A nanobody against the EIIB subunit of a Glaesserella parasuis PTS transporter

The nanobody covered an edge strand of PTS transporter subunit EIIB from Glaesserella parasuis, along with the neighboring C-terminal helix and its short tail. Structures and binding outcomes alike came from computation, with nothing measured.

Target sequence: MAPKIITALGGAENIEYLDFCLTRLRVQLKSKDKIDRKGLKAFGAAEVVQIVENNVHVIFGTKSESYANAINAILKKYLECLN

Starting nanobody: QVQLVESGGGLAKPGGSLRLSCVATGTEHKILIMGWYRQAPGKDRELVAEITSRGSTNYADSVKGRFTISRDDAKNAVYLQMSDLKSEDTAVYYCNIMTYESSGNYFRKLYYWGQGTRVTVSS

Predicted starting complex, target first:
């Protein structure tokens, strides 16, 4: 699931910041125009909420913490091997 | 506390060479991208060259074939070998790095800039 969520957020290159709070992922992106909102909903997001500028919250409910953990692990591996 | 210290700037004649160095200290994680930008008076800052942790490079068209970027991860250093210098290369050169901070379910990219080193190319 985490690789699909990263792709729907525009890829690892597009993610500047990610954590979770309660029932949501909180994400800062380089460009919000690269978001696949339909994909995120198909992957279980109840909603994708646009905050100011390029900040979005993705409402995954109780899976948000586990998704944030998995996404962070993939981001570190991808970025440390960036070619 | 992250610090970037550039050195190696100065005066050169057209056709000459300079080697810029930048050493980063205080980073907690691997430096993902290291690079050089420059800013001439009255112009916007522009990318000159960048290099990833695996050695992939990207150069501005105006410096291809004349400048070579390299890095030394043991020293957290990045270098710019400038050859065949032209008056158009006159600028303040800034070191830039991208790293990150992370724990468990938290991730953030971090960008740091040096204070700059001046390169002047004149006859």
């Amino acid at each position: 699931m985490a690789p699909k969520i990263i792709t729907a957020l525009g890829g690892a290159e597009n993610i500047e910041y990610l954590d979770f709070c309660l029932t949501r992922l909180r994400v800062q992106l380089k460009s919000k125009d690269k978001i696949d909102r339909k994909g995120l909903k198909a992957f279980g997001a109840a909603e994708v909420v646009q905050i100011v500028e390029n900040n979005v919250h993705v409402i995954f409910g109780t899976k948000s913490e586990s998704y944030a953990n998995a996404i962070n692990a993939i981001l570190k591996k991808y970025l440390e091997c960036l070619n | 506390q992250v610090q970037l210290v550039e050195s190696g700037g100065g005066l050169a004649k057209p056709g000459g060479s300079l080697r810029l160095s930048c050493v980063a200290t205080g980073t907690e994680h691997k430096i993902l991208i290291m690079g050089w930008y420059r800013q001439a008076p009255g112009k916007d800052r522009e990318l000159v060259a960048e290099i990833t942790s695996r050695g992939s490079t990207n150069y501005a068209d105006s410096v291809k074939g004349r400048f070579t970027i390299s890095r030394d991860d043991a020293k957290n250093a990045v270098y710019l070998q400038m050859s065949d210098l032209k008056s158009e290369d006159t600028a303040v050169y800034y070191c830039n790095i991208m790293t990150y901070e992370s724990s468990g379910n938290y991730f953030r990219k971090l960008y740091y800039w040096g204070q700059g080193t001046r390169v002047t190319v004149s006859s």

Numbering runs sequentially along each chain, with no antibody scheme. At the outset, the binder's CDR3 lay across target residues 12–20 and 68–80, while CDR1 and CDR2 met target residues 79–83. Every mutation was in the binder, and each design was compared with the parent sequence, meaning the best one so far.

With G104Y and K109M in CDR3, the first design was far less likely to bind, by the model. No reliable pose emerged. Gly104 had hydrogen-bonded through its backbone to target Asn72, while Lys109 had formed a salt bridge with target Glu16 and hydrogen bonds to the backbone of Ala12, Glu13 and Ile15. Methionine lacks the charged amine for that job, though a bulky Tyr104 may also have hurt.

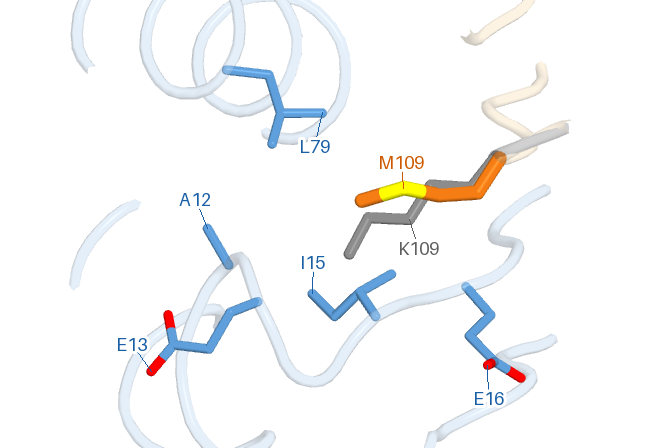
K109M near target Ala12, Glu13, Ile15 and Glu16, with the old side chain gray, the new one orange and target residues blue. In every panel, a dashed line is a polar contact in that particular model; the text follows the consensus of the predictions, so the two can differ.

R54V in CDR2 and R108W in CDR3 sharply reduced predicted binding, leaving the placement uncertain. Arg54 had rested against target Cys81 and Leu82, and Arg108 against target Tyr17. Short valine and rigid tryptophan may both be poor substitutes for a long, flexible side chain.

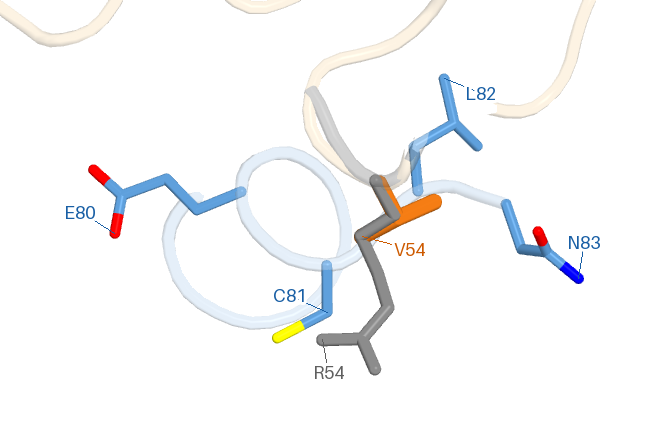
R54V, overlaid on the parent's pose, beside target Glu80 to Asn83.

S103T with R108G reduced predicted binding. Binder position 103 only grazed target Asn72 as either residue, whereas Gly108 gave up most of the arginine's contact with target Tyr17, making it the likelier cause.

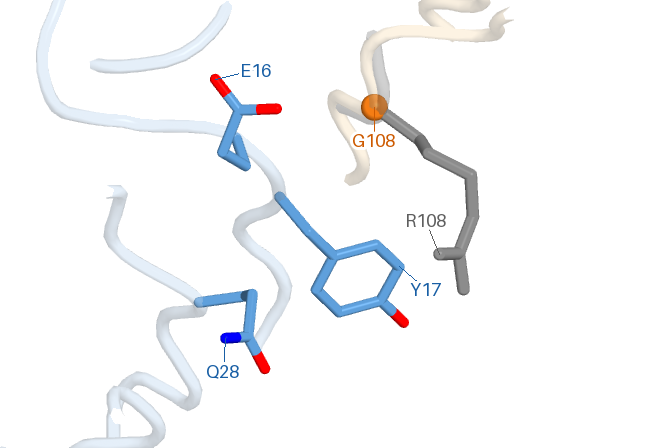
R108G beside target Glu16 and Tyr17.

T52Y and N105G improved predicted binding, and this design became the parent sequence. In CDR2, Tyr52 lost threonine's hydrogen bond to the backbone of target Leu82 but spread across both Leu82 and Asn83. In CDR3, Gly105 traded packing against target Phe20, Ala68 and Asn69 for a backbone hydrogen bond to Asn69. Broader cover of the tail or a closer-fitting loop could each explain the gain.

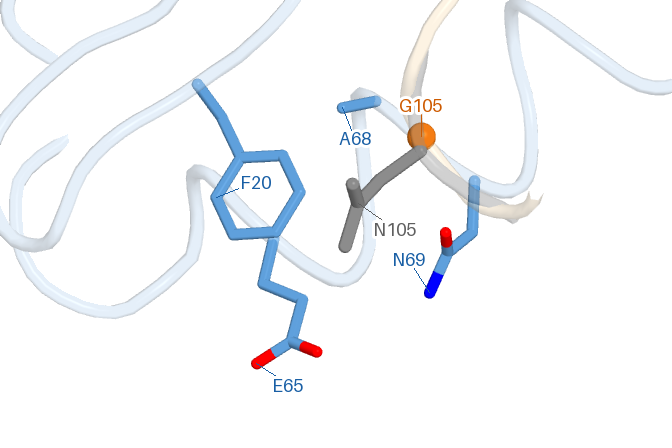
N105G near target Phe20, Ala68 and Asn69.

Y100R plus Y106D made the nanobody much less likely to bind, by the model, which found no convincing pose. Tyr100 had lain on target Lys76 and Leu79 and hydrogen-bonded to Glu80, and Tyr106 had packed against target Tyr17. Both rings gave way to charges, possibly setting Arg100 against the target's Lys76 and Asp106 near its Asp19.

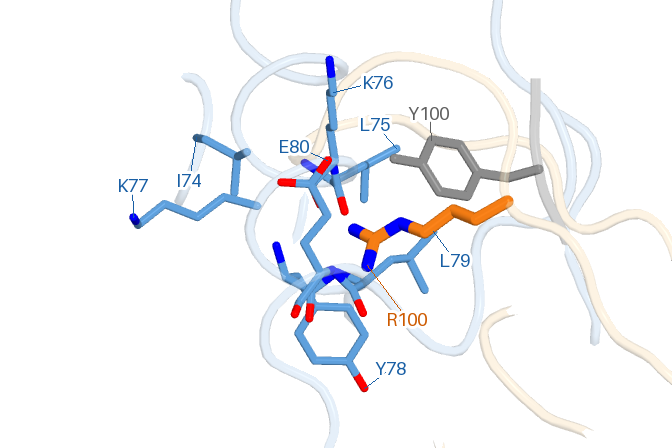
Y100R, overlaid on the parent's pose, by target Lys76, Leu79 and Glu80.

Predicted binding was also greatly reduced by R54S, F107W and K109Y, with no dependable pose. Phe107 had nestled among target Ile15, Glu16, Leu75 and Leu79 while pairing its backbone with Leu18. Tryptophan may have been too large there, but the design also removed Lys109's charge and Arg54's reach along the target's tail.

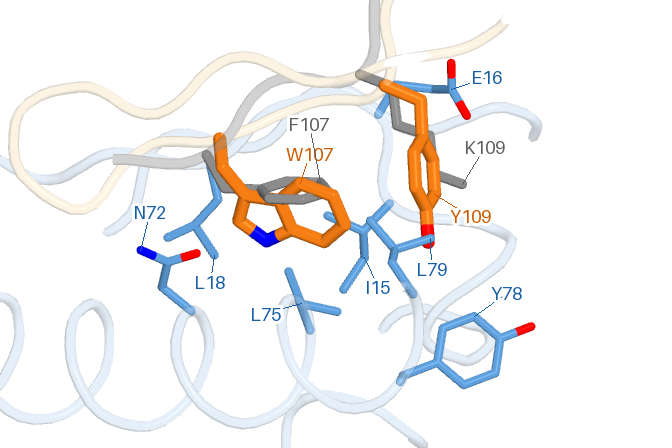
K109Y and F107W, overlaid on the parent's pose, among target Ile15, Glu16, Leu18, Leu75 and Leu79.

The design carrying S53I, S56G and Y111H was more likely to bind, by the model, and took over as the parent sequence. Ser53 had scarcely reached target Leu82, whereas Ile53 packed against both it and Glu80, plausibly burying more nonpolar surface. Gly56 kept a backbone hydrogen bond to target Asn83, and His111 preserved the tyrosine's hydrogen bond to target Glu16. Binder Arg54 also gained a backbone pairing with target Leu82.

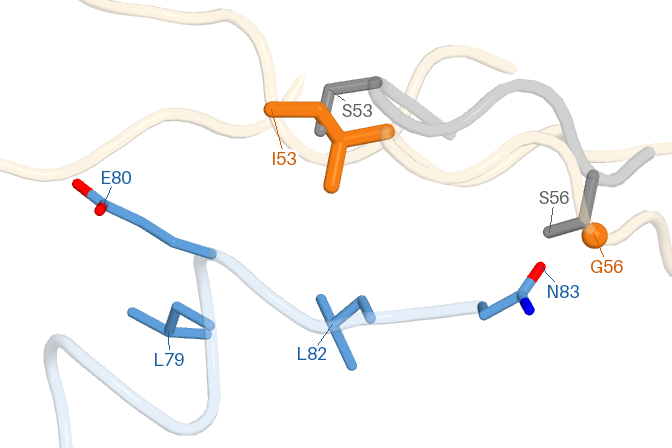
S53I and S56G beside target Glu80, Leu82 and Asn83.

K30G and G56I reduced predicted binding substantially. The binder's Lys30, in CDR1, had only brushed target Glu80, so little direct contact was lost there. Ile56 packed against target Asn83 but lost glycine's backbone hydrogen bond, suggesting that a branched side chain fit this turn poorly.

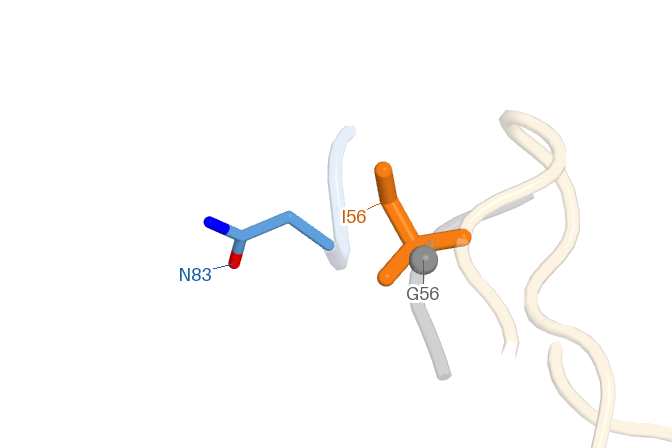
G56I next to target Asn83.

I33V with Y52R left predicted binding essentially unchanged, so the parent sequence stayed. The shorter Val33 nearly lost touch with target Leu82, while Arg52 covered Leu82 and Asn83 as tyrosine had and added a hydrogen bond to the Asn83 backbone. A small loss and gain may have cancelled.

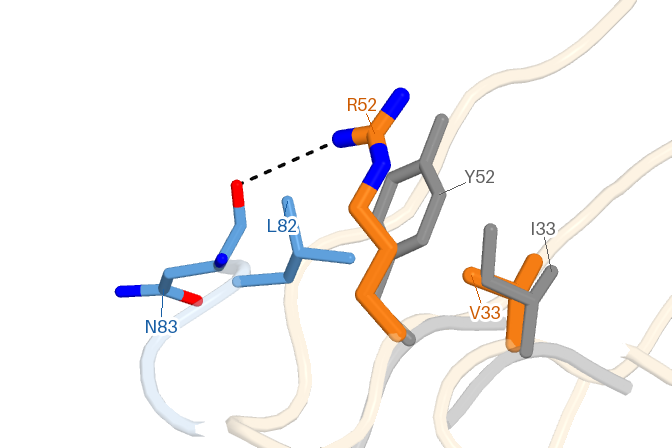
Y52R and I33V against target Leu82 and Asn83.

Combining K30R, R54H and M98Y greatly reduced predicted binding. Arg30 made no lasting contact, and Tyr98, like methionine, only skimmed target Leu79. His54 gained a hydrogen bond to the backbone of target Glu80 but lost both packing and backbone pairing with Leu82. Binder Ile33 and Ile53 let go of that leucine too, so uncovering it may have been costly.

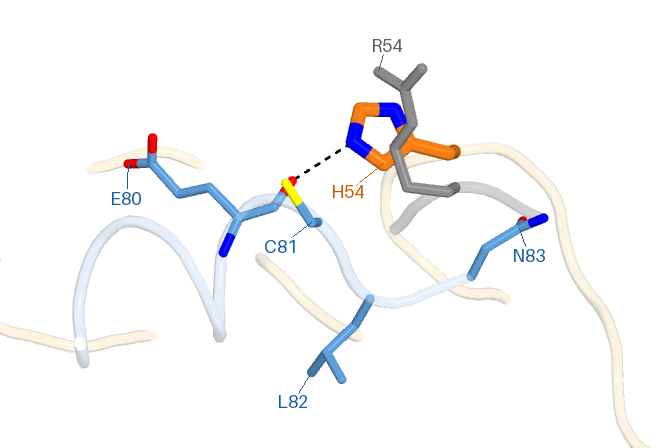
R54H alongside target Glu80, Cys81, Leu82 and Asn83.

L32K, R54H and G56K gave a design less likely to bind, by the model. Lys32 formed a salt bridge with target Glu80 in place of leucine's packing on Leu79 and Glu80. His54 again lost target Leu82, and Lys56 lost the backbone hydrogen bond to target Asn83. An exposed salt bridge competes with water and apparently could not cover those losses.

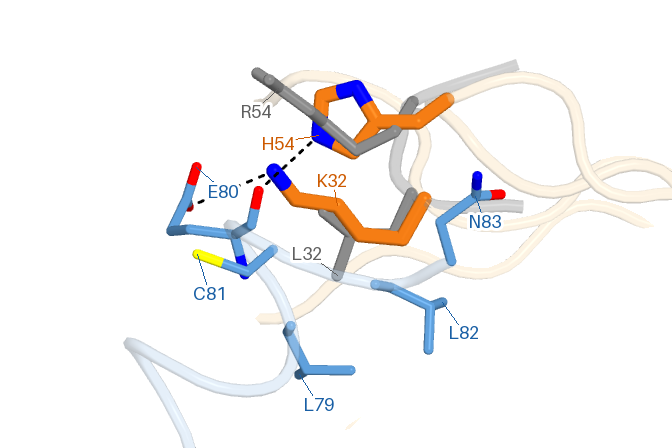
R54H and L32K near target Leu79, Glu80 and Leu82.

Y52T, R108V and K109L reduced predicted binding drastically, and no clear pose remained. Thr52 reversed an earlier mutation over the target's tail, and Val108 shortened the side chain facing target Tyr17. Leu109, like methionine and tyrosine before it, could not supply a positive charge to target Glu16 and the nearby backbone oxygens, a plausible common cause.

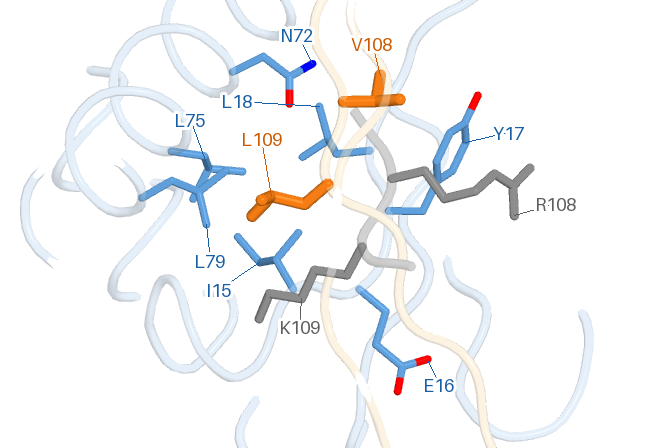
K109L and R108V, overlaid on the parent's pose, near target Ile15, Glu16 and Tyr17.

With I53T and R54Y, predicted binding was reduced. The smaller, more polar Thr53 left target Glu80 and hardly reached Leu82. Tyr54 retained target Cys81 and Asn83 but, like histidine, lost Leu82, again pointing to the value of enclosing that leucine.

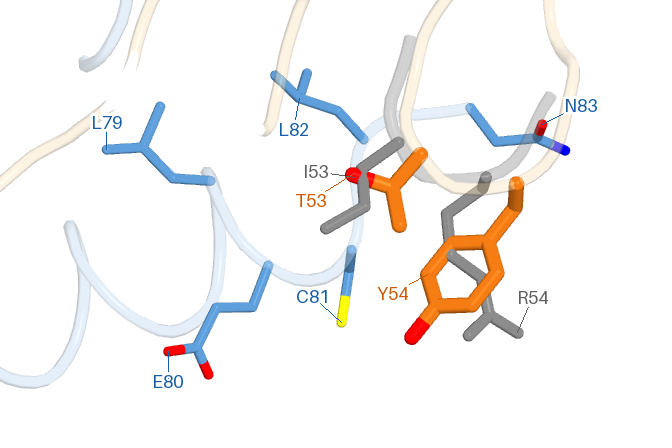
R54Y and I53T by target Glu80 to Asn83.

I53T, Y100F and R108H also made binding less likely, by the model. Thr53 shed the same packing as before, while His108 still lay against target Tyr17. Phe100 kept the ring contacts with target Lys76, Leu79 and Glu80, but without a hydroxyl it lost the hydrogen bond to Glu80. Its share of the drop could not be separated from that of Thr53.

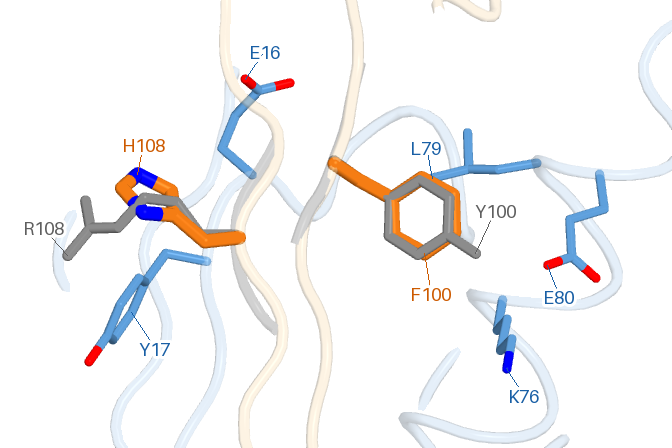
Y100F and R108H with target Tyr17, Lys76, Leu79 and Glu80.

Predicted binding was reduced by I53S, G105S and H111Y. Ser105 added packing against target Phe20, Ala68 and Asn69, and Tyr111 added packing against target Glu16, each keeping its hydrogen bond. Ser53, however, made only glancing contact with target Leu82, and binder Arg54 lost its backbone pairing there, which probably outweighed the additions.

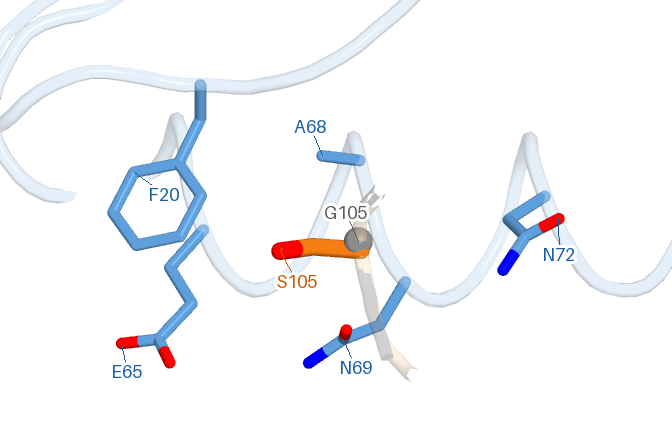
G105S near target Phe20, Ala68 and Asn69.

The design with I53R, G105F and Y106L was likewise less likely to bind, by the model. Phe105 reached target Asp19, Phe20 and Ala68, and Leu106 packed against Tyr17 and Asp19, with the backbone hydrogen bonds of both intact. Arg53 found no steady partner, and binder residues 54 and 56 lost their backbone bonds to the tail. Extra CDR3 contact seemingly did not compensate for a looser CDR2.

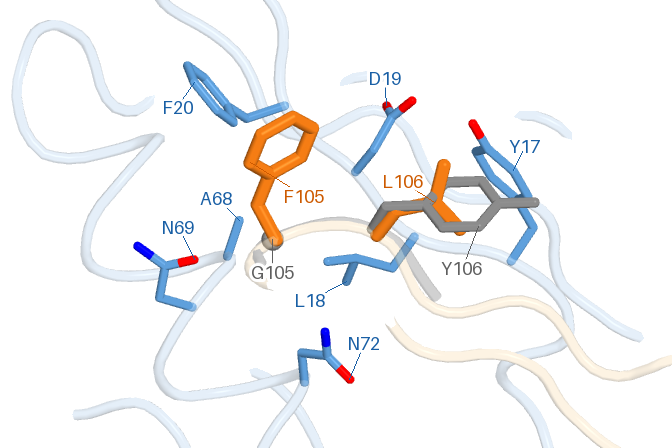
G105F and Y106L beside target Tyr17, Asp19, Phe20 and Ala68.

G55N, G56Y and F107I brought a large reduction in predicted binding. Neither Asn55 nor Tyr56 held on to target Asn83. Ile107 still touched the target helix at Leu75, Lys76 and Leu79 and hydrogen-bonded to Asn72, but lost Ile15, Glu16 and the backbone pairing with Leu18. Phenylalanine's ring appeared better shaped to span strand and helix.

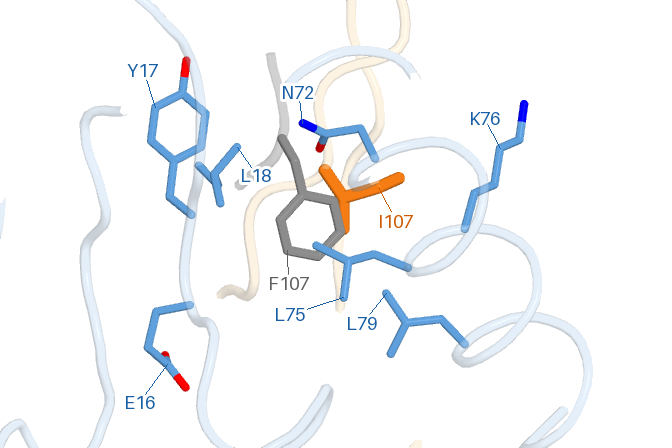
F107I among target Glu16, Leu18, Asn72, Leu75 and Leu79.

L32A with H111Y improved predicted binding and became the parent sequence. Ala32 kept contact with target Leu79 while releasing Glu80, and Tyr111 again both hydrogen-bonded to and packed against target Glu16. Binder Met98 and Lys109 now reached target Leu79, and Ile53 reached Cys81, though some packing on Ile15 and Glu80 was lost. The smaller alanine may have let the loops settle closer, but neither mutation was tested alone.

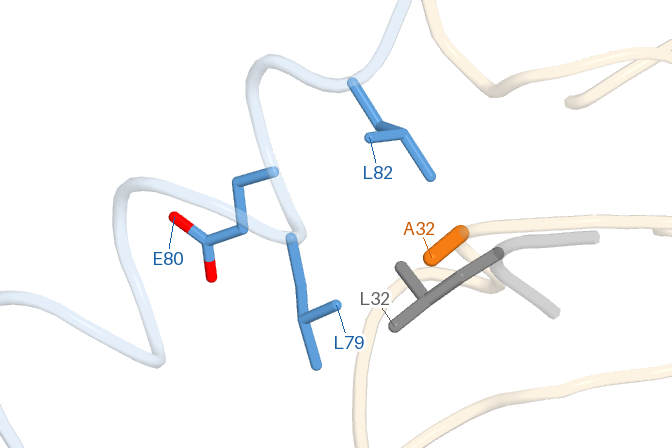
L32A near target Leu79, Glu80 and Leu82.

I53P and Y100R made the design far less likely to bind, by the model, and its pose was unresolved. Proline replaced the isoleucine lying on target Glu80, Cys81 and Leu82, and may have distorted CDR2. Arg100 once more removed the ring and hydroxyl that had suited target Lys76, Leu79 and Glu80.

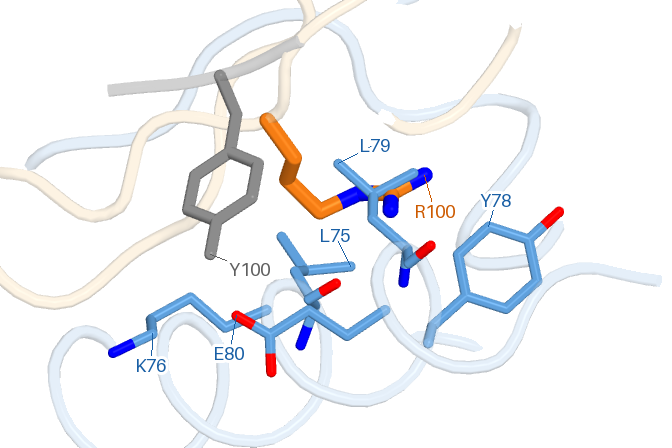
Y100R, overlaid on the parent's pose, beside target Lys76, Leu79 and Glu80.

The best design overall carried L32A, T52Y, S53I, S56G and N105G, with position 111 back at tyrosine. It had a confidently modelled interface and much better predicted binding than the starting nanobody.

Final sequence: QVQLVESGGGLAKPGGSLRLSCVATGTEHKIAIMGWYRQAPGKDRELVAEIYIRGGTNYADSVKGRFTISRDDAKNAVYLQMSDLKSEDTAVYYCNIMTYESSGGYFRKLYYWGQGTRVTVSS

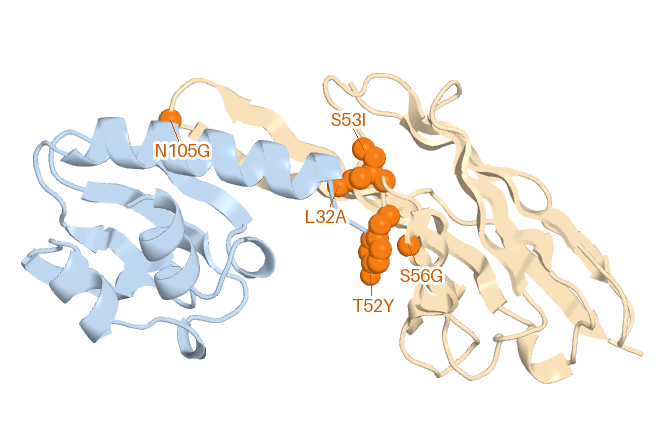
The final complex, with the target pale blue, the binder pale orange and side chains differing from the start as orange spheres.

Because mutations always came in groups, the preferences at single positions remain inferences. In CDR3, the predictions favored Lys109 against target Glu16 and the preceding backbone, Phe107 between the strand and target Leu75 and Leu79, and Tyr100 on the helix with its hydroxyl at target Glu80. Tyr106 and Arg108 covered target Tyr17, Tyr111 supplied a ring and hydrogen bond at target Glu16, and glycines at 104 and 105 offered their backbones to target Asn72 and Asn69.

At the tail, the predictions favored surrounding target Leu82 with nonpolar Ile33 and Ile53, a long Arg54, and a large residue at 52, either tyrosine or possibly arginine. Small residues suited binder positions 32 and 56, with alanine by target Leu79 and glycine by target Asn83. They argued against removing the charge at 109, reshaping the ring at 107, placing arginine at 100, adding bulk at 56, or giving up the packing around target Leu82 for extra contacts elsewhere.